# A nanobody against Francisella UreG, step by step

An arginine sits in the middle of our site, on a helix, offering a positive charge and a long side chain to pack against. It belongs to UreG, a urease accessory protein from Francisella, and our binder is a nanobody. The structures are models, and whether a mutation raises or lowers binding is a computed prediction that no measurement has confirmed.

The target, possibly one domain of the protein: MSVKIGVAGPVGSGKTSIIEQLTNILKDKYSLGIVTNDIYTKEDANYLKSHLDIEDGRIIGVETGGCPHTAIRDDISANAKAIQILEQEFNPDIIFVESGGDNLSATFSYELVDYYFYVIDVAQGADIPRKKGAGLLFSDLLIVNKTDLAPYVDVNIESMEKDVKENRKNKPYLFLSKKNNSMDRLYVWIEALVA

The starting nanobody: EVQLQESGGGLVQAGGSLRLSCAASGSITSLHNPGWYRQAPGKQREVVAVISGNGSPAYVDSVKGRFTISRDNAKNTVYLQMNSLKPEDTAVYYCNVDNVVDPSLSEWGKGTLVTVSS

Computed backbone of the complex, before any changes:
Amino acid sequence: MSVKIGVAGPVGSGKTSIIEQLTNILKDKYSLGIVTNDIYTKEDANYLKSHLDIEDGRIIGVETGGCPHTAIRDDISANAKAIQILEQEFNPDIIFVESGGDNLSATFSYELVDYYFYVIDVAQGADIPRKKGAGLLFSDLLIVNKTDLAPYVDVNIESMEKDVKENRKNKPYLFLSKKNNSMDRLYVWIEALVA
Amino acid sequence: EVQLQESGGGLVQAGGSLRLSCAASGSITSLHNPGWYRQAPGKQREVVAVISGNGSPAYVDSVKGRFTISRDNAKNTVYLQMNSLKPEDTAVYYCNVDNVVDPSLSEWGKGTLVTVSS
Repeated sequence: MSVKIGVAGPVGSGKTSIIEQLTNILKDKYSLGIVTNDIYTKEDANYLKSHLDIEDGRIIGVETGGCPHTAIRDDISANAKAIQILEQEFNPDIIFVESGGDNLSATFSYELVDYYFYVIDVAQGADIPRKKGAGLLFSDLLIVNKTDLAPYVDVNIESMEKDVKENRKNKPYLFLSKKNNSMDRLYVWIEALVA
Repeated sequence: EVQLQESGGGLVQAGGSLRLSCAASGSITSLHNPGWYRQAPGKQREVVAVISGNGSPAYVDSVKGRFTISRDNAKNTVYLQMNSLKPEDTAVYYCNVDNVVDPSLSEWGKGTLVTVSS
């Protein structure tokens, strides 16, 4: 049985790029599947197919036309079918389910996935942690992405981390950048969930 | 500028234990994403264990249940308790922390050698 990991967060937080990078470091040890969700397009699925060295059939785009930015029963069913196809065709160890926004953070997100990651970034503003959205409060792992941009967008990382720590209580979080061993840290978290 | 100093390595028989320490110094205000890595002779450096921002640890499969990562923020120190050591654990062990304010300033220490005899 596959471990299903939801990846949600605001548009532009870097969800697709994180899935791409994780796939590149996981694919030599683990069989992978990817489900993407986009409104009116399959842009994320097409991007991943063109940039990843895995079989195209391992990447399924789900179109959520007509119901933008909301979690609905039809989206849950379409994603469940995509997961079933991946399990039948490839028997993957890990399936990533990328949301088109915060859809998988809604009441029904755990109907689809075993674990739920929420991705925000410092470029979207230091006040996101104070707004106490469900993804920030209840995700299994909070990823604060693009921390190397903090000086350029006038964000105080220590203040942002204080708000994150207060609202997360005992739930884990990681502050990630492009320049360090950030994907190594995230790889360990994935491997801990699969093993 | 962050400087890291690993210590606590040595020669130990299989089944034994060691506790590694990593002292951080310099102008650090907080340690982000502390982690332990190891490099066996002729192999690439690989991650072993990490701590999240709230102190939750995670481990690669080969050390899970045997190694424990921890930190003491008052001492700016990260620890790795290694139990039930195996010859395959023989490596130079390194700690690393992210500098999330300036990621280009992340530092590696010189490492500490752990040798596990059969």

Numbering runs sequentially along each chain, not by an antibody scheme. The arginine is the target's Arg185, which the binder's Asn33, Tyr37, Val50, Asn96 and Asp98 surround at the start. Each step mutates the best nanobody so far, which we call the template, and is judged against it.

## 1. Position 97

We begin with tryptophan in place of Val97, in CDR3, and the predicted effect is strongly negative. The valine only grazes the target's Arg185, and the variant has no reliable pose. A large ring may not fit here. We keep the template.

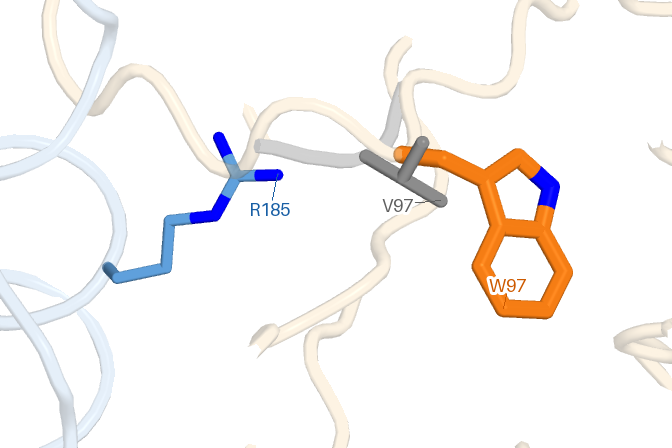
Tryptophan in place of Val97 near the target's Arg185, laid onto the template's pose, with the old side chain gray, the new one orange and target residues blue. In every panel, a dashed line is a polar contact in that particular model; only those that persist from model to model count as bonds in the text.

## 2. Position 100

With isoleucine in place of Val100, also in CDR3, the modelled interaction is essentially unchanged. Valine brushes the target's Thr147, Asp148, Ile157 and Phe175, while the longer isoleucine packs against Ile157 and Phe175. That hydrophobic match brings no clear gain, so valine stays.

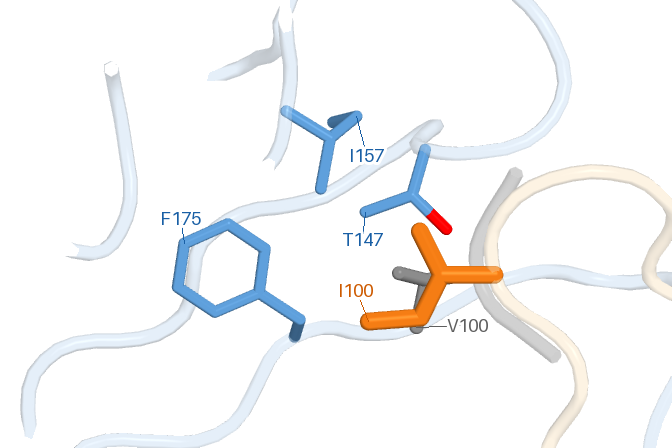
Isoleucine in place of Val100, with the target's Thr147, Ile157 and Phe175.

## 3. Positions 33 and 104

Aspartate in place of Asn33 in CDR1, together with aspartate in place of Ser104 in CDR3, outperforms the template in silico. Asn33 packs on the target's Arg185 and hydrogen-bonds to the backbone of its Phe175. Asp33 gives up those contacts for the target's Leu174, keeping a backbone hydrogen bond to Arg185. Position 104 only skims the target's Lys179, before and after.

CDR2 also shifts: Gly53 loses its hydrogen bonds to the target's Tyr173, while Ser52, Asn54 and Ser56 gain bonds to the target's backbone. Added negative charge plausibly suits this basic surface, but we cannot credit either mutation alone. Both enter the template.

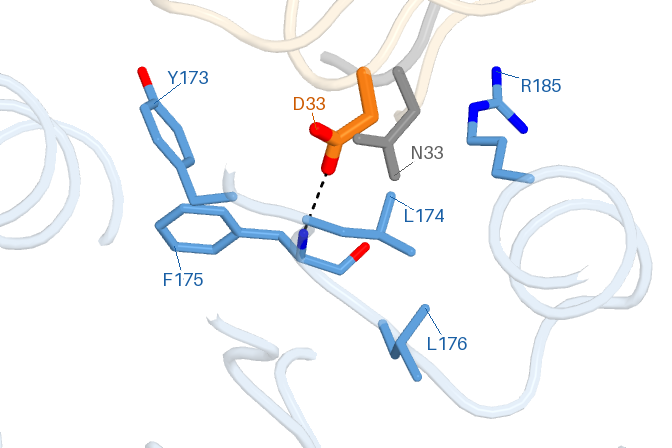
Aspartate in place of Asn33, with the target's Leu174, Phe175 and Arg185.

## 4. Positions 33 and 54

Next come leucine in place of Asp33 and, in CDR2, phenylalanine in place of Asn54. The modelled interaction gets much weaker. In the template, Asp33 contacts the target's Leu174 and Arg185, while Asn54 rests on its Tyr173 and hydrogen-bonds to the backbone of Lys169 and Lys171. Phenylalanine cannot offer such side-chain bonds, and leucine removes a charge. Either could matter, and with no dependable pose, we discard both.

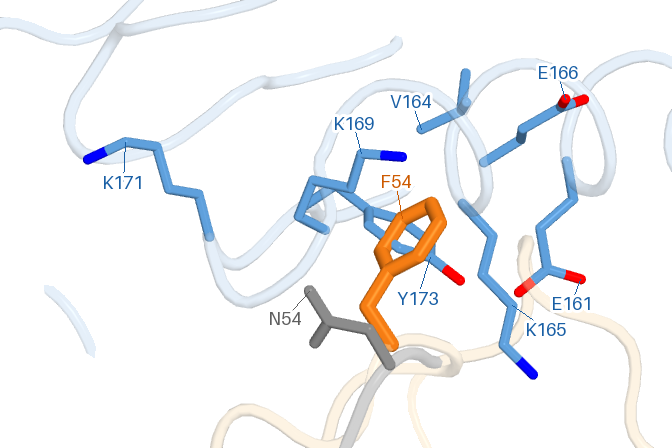
Phenylalanine in place of Asn54, laid onto the template's pose, with the target's Lys165, Lys169, Lys171 and Tyr173.

## 5. Positions 57 and 103

Leucine in place of Pro57 in CDR2, with glutamate in place of Pro103 in CDR3, underperforms by a wide margin in silico. The prolines touch the target only lightly, the first at Trp189 and the second at Ser177 and Lys179. The variant cannot be placed reliably. Proline restrains the backbone, so either loop may have lost its shape. The template stands.

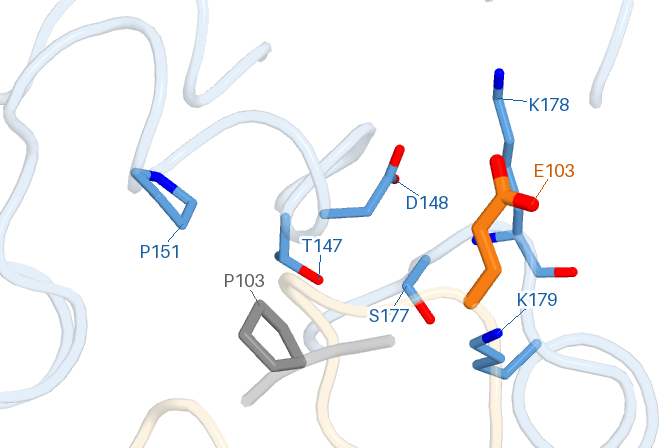
Glutamate in place of Pro103, laid onto the template's pose, with the target's Asp148, Ser177 and Lys179.

## 6. Positions 54 and 106

For tryptophan in place of Asn54 and alanine in place of Ser106, the predicted effect is sharply negative. Ser106, in CDR3, has no stable contact in this template, whereas Asn54 bonds to the target's backbone at Lys169 and Lys171. No trustworthy pose emerges. Suspicion falls on the ring at 54, although neither aromatic has been tested alone. We keep neither mutation.

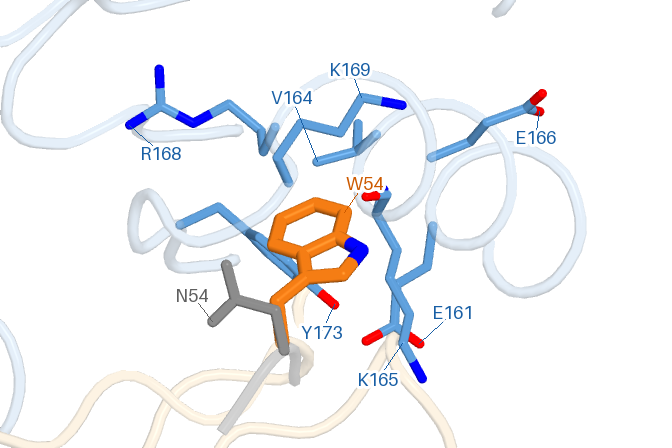
Tryptophan in place of Asn54, laid onto the template's pose, with the target's Lys165, Lys169 and Tyr173.

## 7. Position 104

Glutamate in place of Asp104 performs on a par with the template in silico. The longer side chain turns a glancing contact with the target's Lys179 into a salt bridge, but the binder's Asn96 loses its backbone hydrogen bond to the target's Arg185. The two may cancel, and aspartate remains.

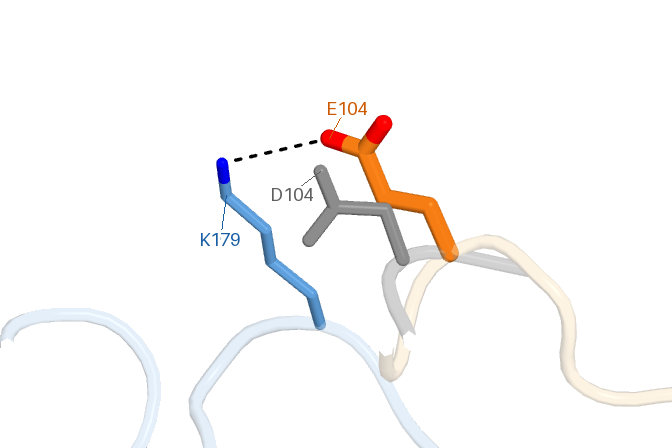
Glutamate in place of Asp104 beside the target's Lys179, with the old binder laid onto the new pose.

## 8. Position 50

The modelled interaction gets weaker with alanine in place of Val50. This CDR2 valine packs against the target's Arg185, Val188 and Trp189. The variant's pose is uncertain, but a lone methyl group probably leaves that greasy patch poorly covered. Valine is retained.

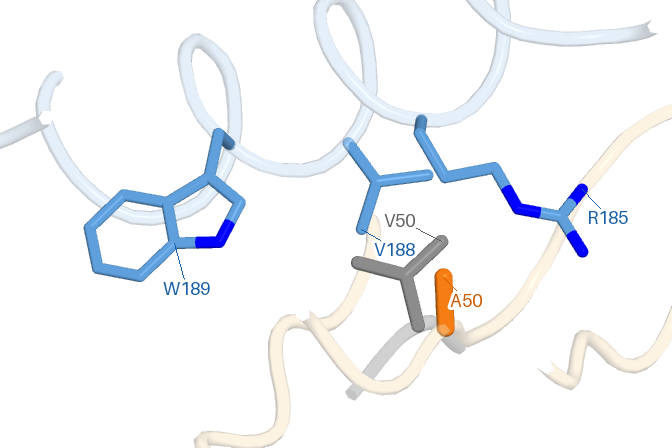
Alanine in place of Val50, with the target's Arg185, Val188 and Trp189.

## 9. Positions 96 and 97

Histidine in place of Asn96 and leucine in place of Val97 together underperform in silico. Asn96, in CDR3, hydrogen-bonds to the target's Asn181 and Arg185, and Val97 lies just within reach of that arginine. Larger side chains could disturb this polar network, though we have no firm pose and cannot divide the blame. The template is unchanged.

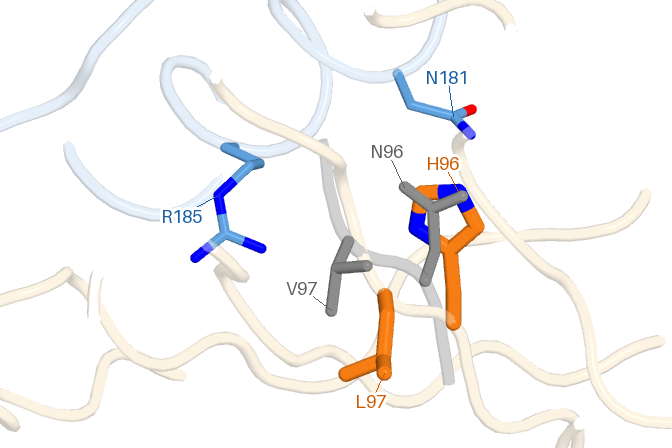
Histidine in place of Asn96 and leucine in place of Val97, with the target's Asn181 and Arg185.

## 10. Positions 103 and 105

Now we take arginine in place of Pro103 and glutamine in place of Leu105, both in CDR3. The predicted effect is heavily negative. Pro103 skims the target's Ser177 and Lys179, Leu105 makes no lasting contact, and the variant finds no convincing pose. Both charges have now fared badly at 103, each with a second mutation, which hints that losing proline is the problem. We drop the pair.

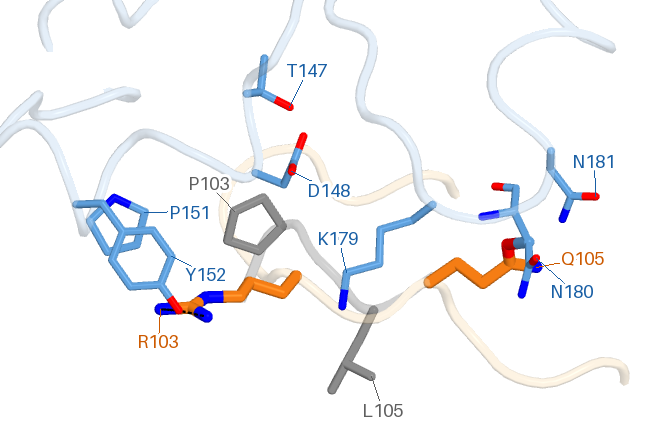
Arginine in place of Pro103 and glutamine in place of Leu105, with the target's Asp148, Lys179 and Asn180.

## 11. Position 52

With aspartate in place of Ser52, in CDR2, the modelled interaction gets much stronger. Serine packs on the target's Pro172 and hydrogen-bonds to the backbone of Tyr173, yet aspartate makes only faint contact with either. The binder's Pro34 gains a backbone hydrogen bond to the target's Arg185 as Asn96 loses one, and Val50 stops packing on the target's Trp189.

These contacts do not explain so large a gain. Attraction to the target's lysine-rich loop next to Pro172 is one possibility. Asp52 joins the template.

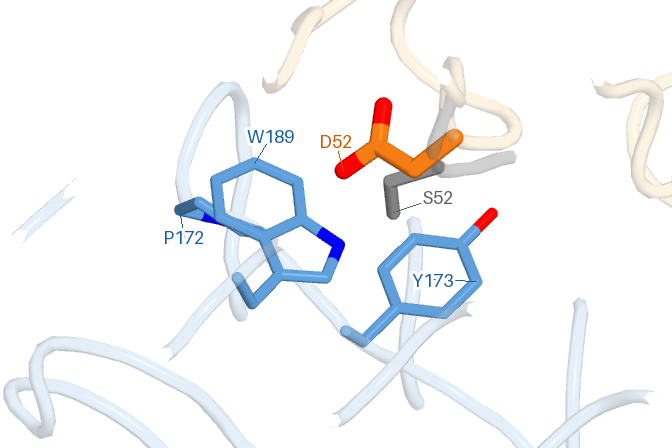
Aspartate in place of Ser52, with the target's Pro172, Tyr173 and Trp189.

## 12. Position 98

Threonine in place of Asp98 greatly underperforms in silico. This CDR3 aspartate forms a salt bridge with the target's Arg185, hydrogen-bonds to Asn181 and packs on Asn180. Neutral threonine cannot supply the salt bridge, a likely reason why no credible pose is found. We hold on to aspartate.

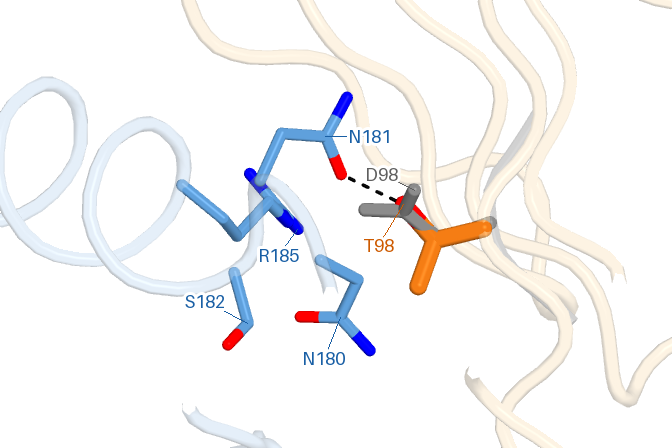
Threonine in place of Asp98, with the target's Asn180, Asn181 and Arg185.

## 13. Position 99

Tyrosine in place of Asn99, in CDR3, makes the modelled interaction far weaker. The asparagine scarcely meets the target's Asn180, so lost contacts explain little, and the variant's pose is unresolved. The ring may crowd or reshape the loop. Asparagine stays.

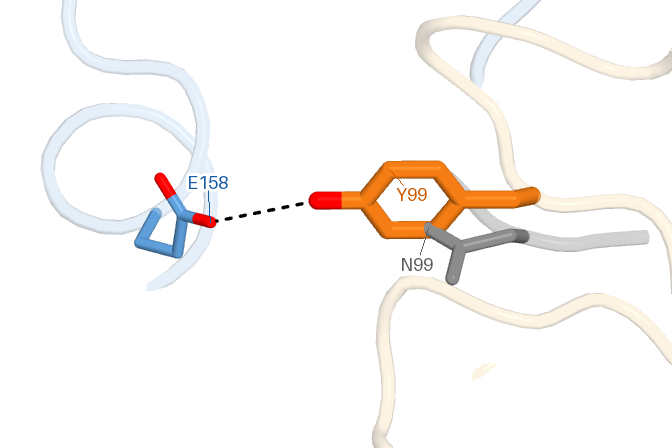
Tyrosine in place of Asn99, with the target's Glu158.

## 14. Position 103

Serine in place of Pro103 has a strongly negative predicted effect. In this template the proline packs on the target's Asp148, Ser177 and Asn180, and without it there is no reliable pose. This mutation stands alone and agrees with the glutamate and arginine variants, suggesting that the ring's shape or rigidity matters. Proline remains.

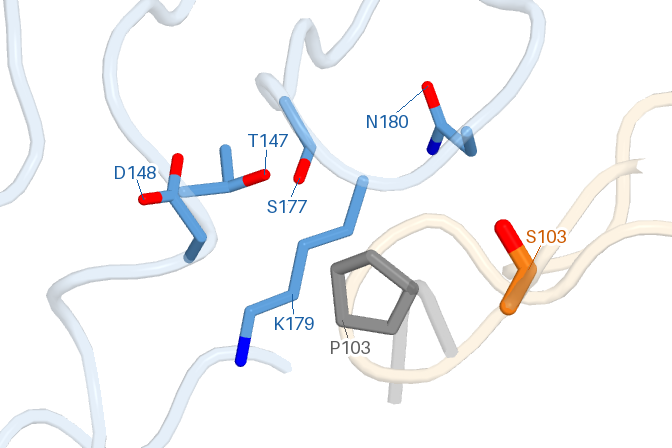
Serine in place of Pro103, with the target's Asp148, Ser177 and Asn180.

## 15. Position 100

We return to isoleucine in place of Val100, and it outperforms the template in silico. Both side chains pack on the target's Phe175, so the contacts do not account for the difference. The mutation was neutral in step 2; perhaps the aspartates added since then let the extra carbon sit better. We carry it forward.

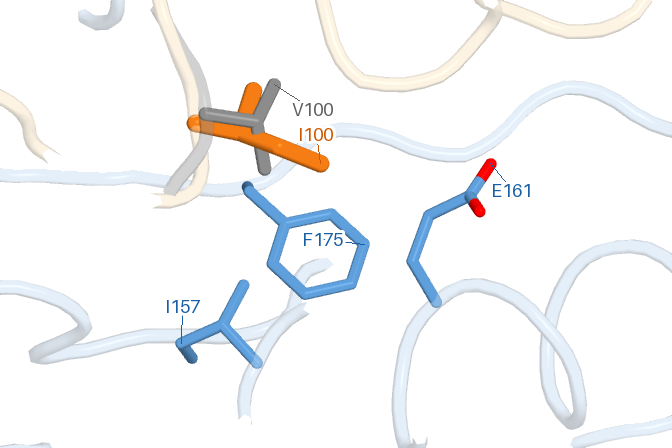
Isoleucine in place of Val100, with the target's Ile157, Glu161 and Phe175.

## What the predictions favor

The best design overall carries Asp33, Asp52, Ile100 and Asp104. It far outperforms the starting nanobody in silico, and its interface is modelled with confidence.

Its sequence: EVQLQESGGGLVQAGGSLRLSCAASGSITSLHDPGWYRQAPGKQREVVAVIDGNGSPAYVDSVKGRFTISRDNAKNTVYLQMNSLKPEDTAVYYCNVDNIVDPDLSEWGKGTLVTVSS

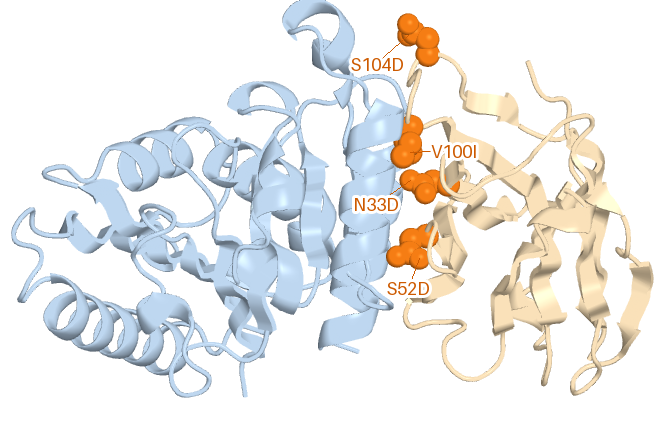
The final complex, with the target pale blue, the binder pale orange and side chains that differ from the start as orange spheres.

The predictions favor a polar, acidic setting for the target's Arg185, with the binder's Asp98 supplying the salt bridge and Asn96 and Asp33 alongside. They also favor aspartate at 52, which in the final model hydrogen-bonds to the backbone of the target's Tyr173. The binder's Asp104 now forms a salt bridge with the target's Lys179, and glutamate did about as well at that position.

Hydrophobic patches appear to want aliphatic cover: the binder's Val50 against the target's Arg185 and Val188, and Ile100 against its Phe175. Proline is preferred at 103 and, on evidence from paired mutations only, asparagine at 54.

What the models discourage is shrinking Val50, neutralizing Asp98, replacing Pro103, or putting large aromatic rings at 97, 99 and probably 54, even where the existing side chain hardly meets the target.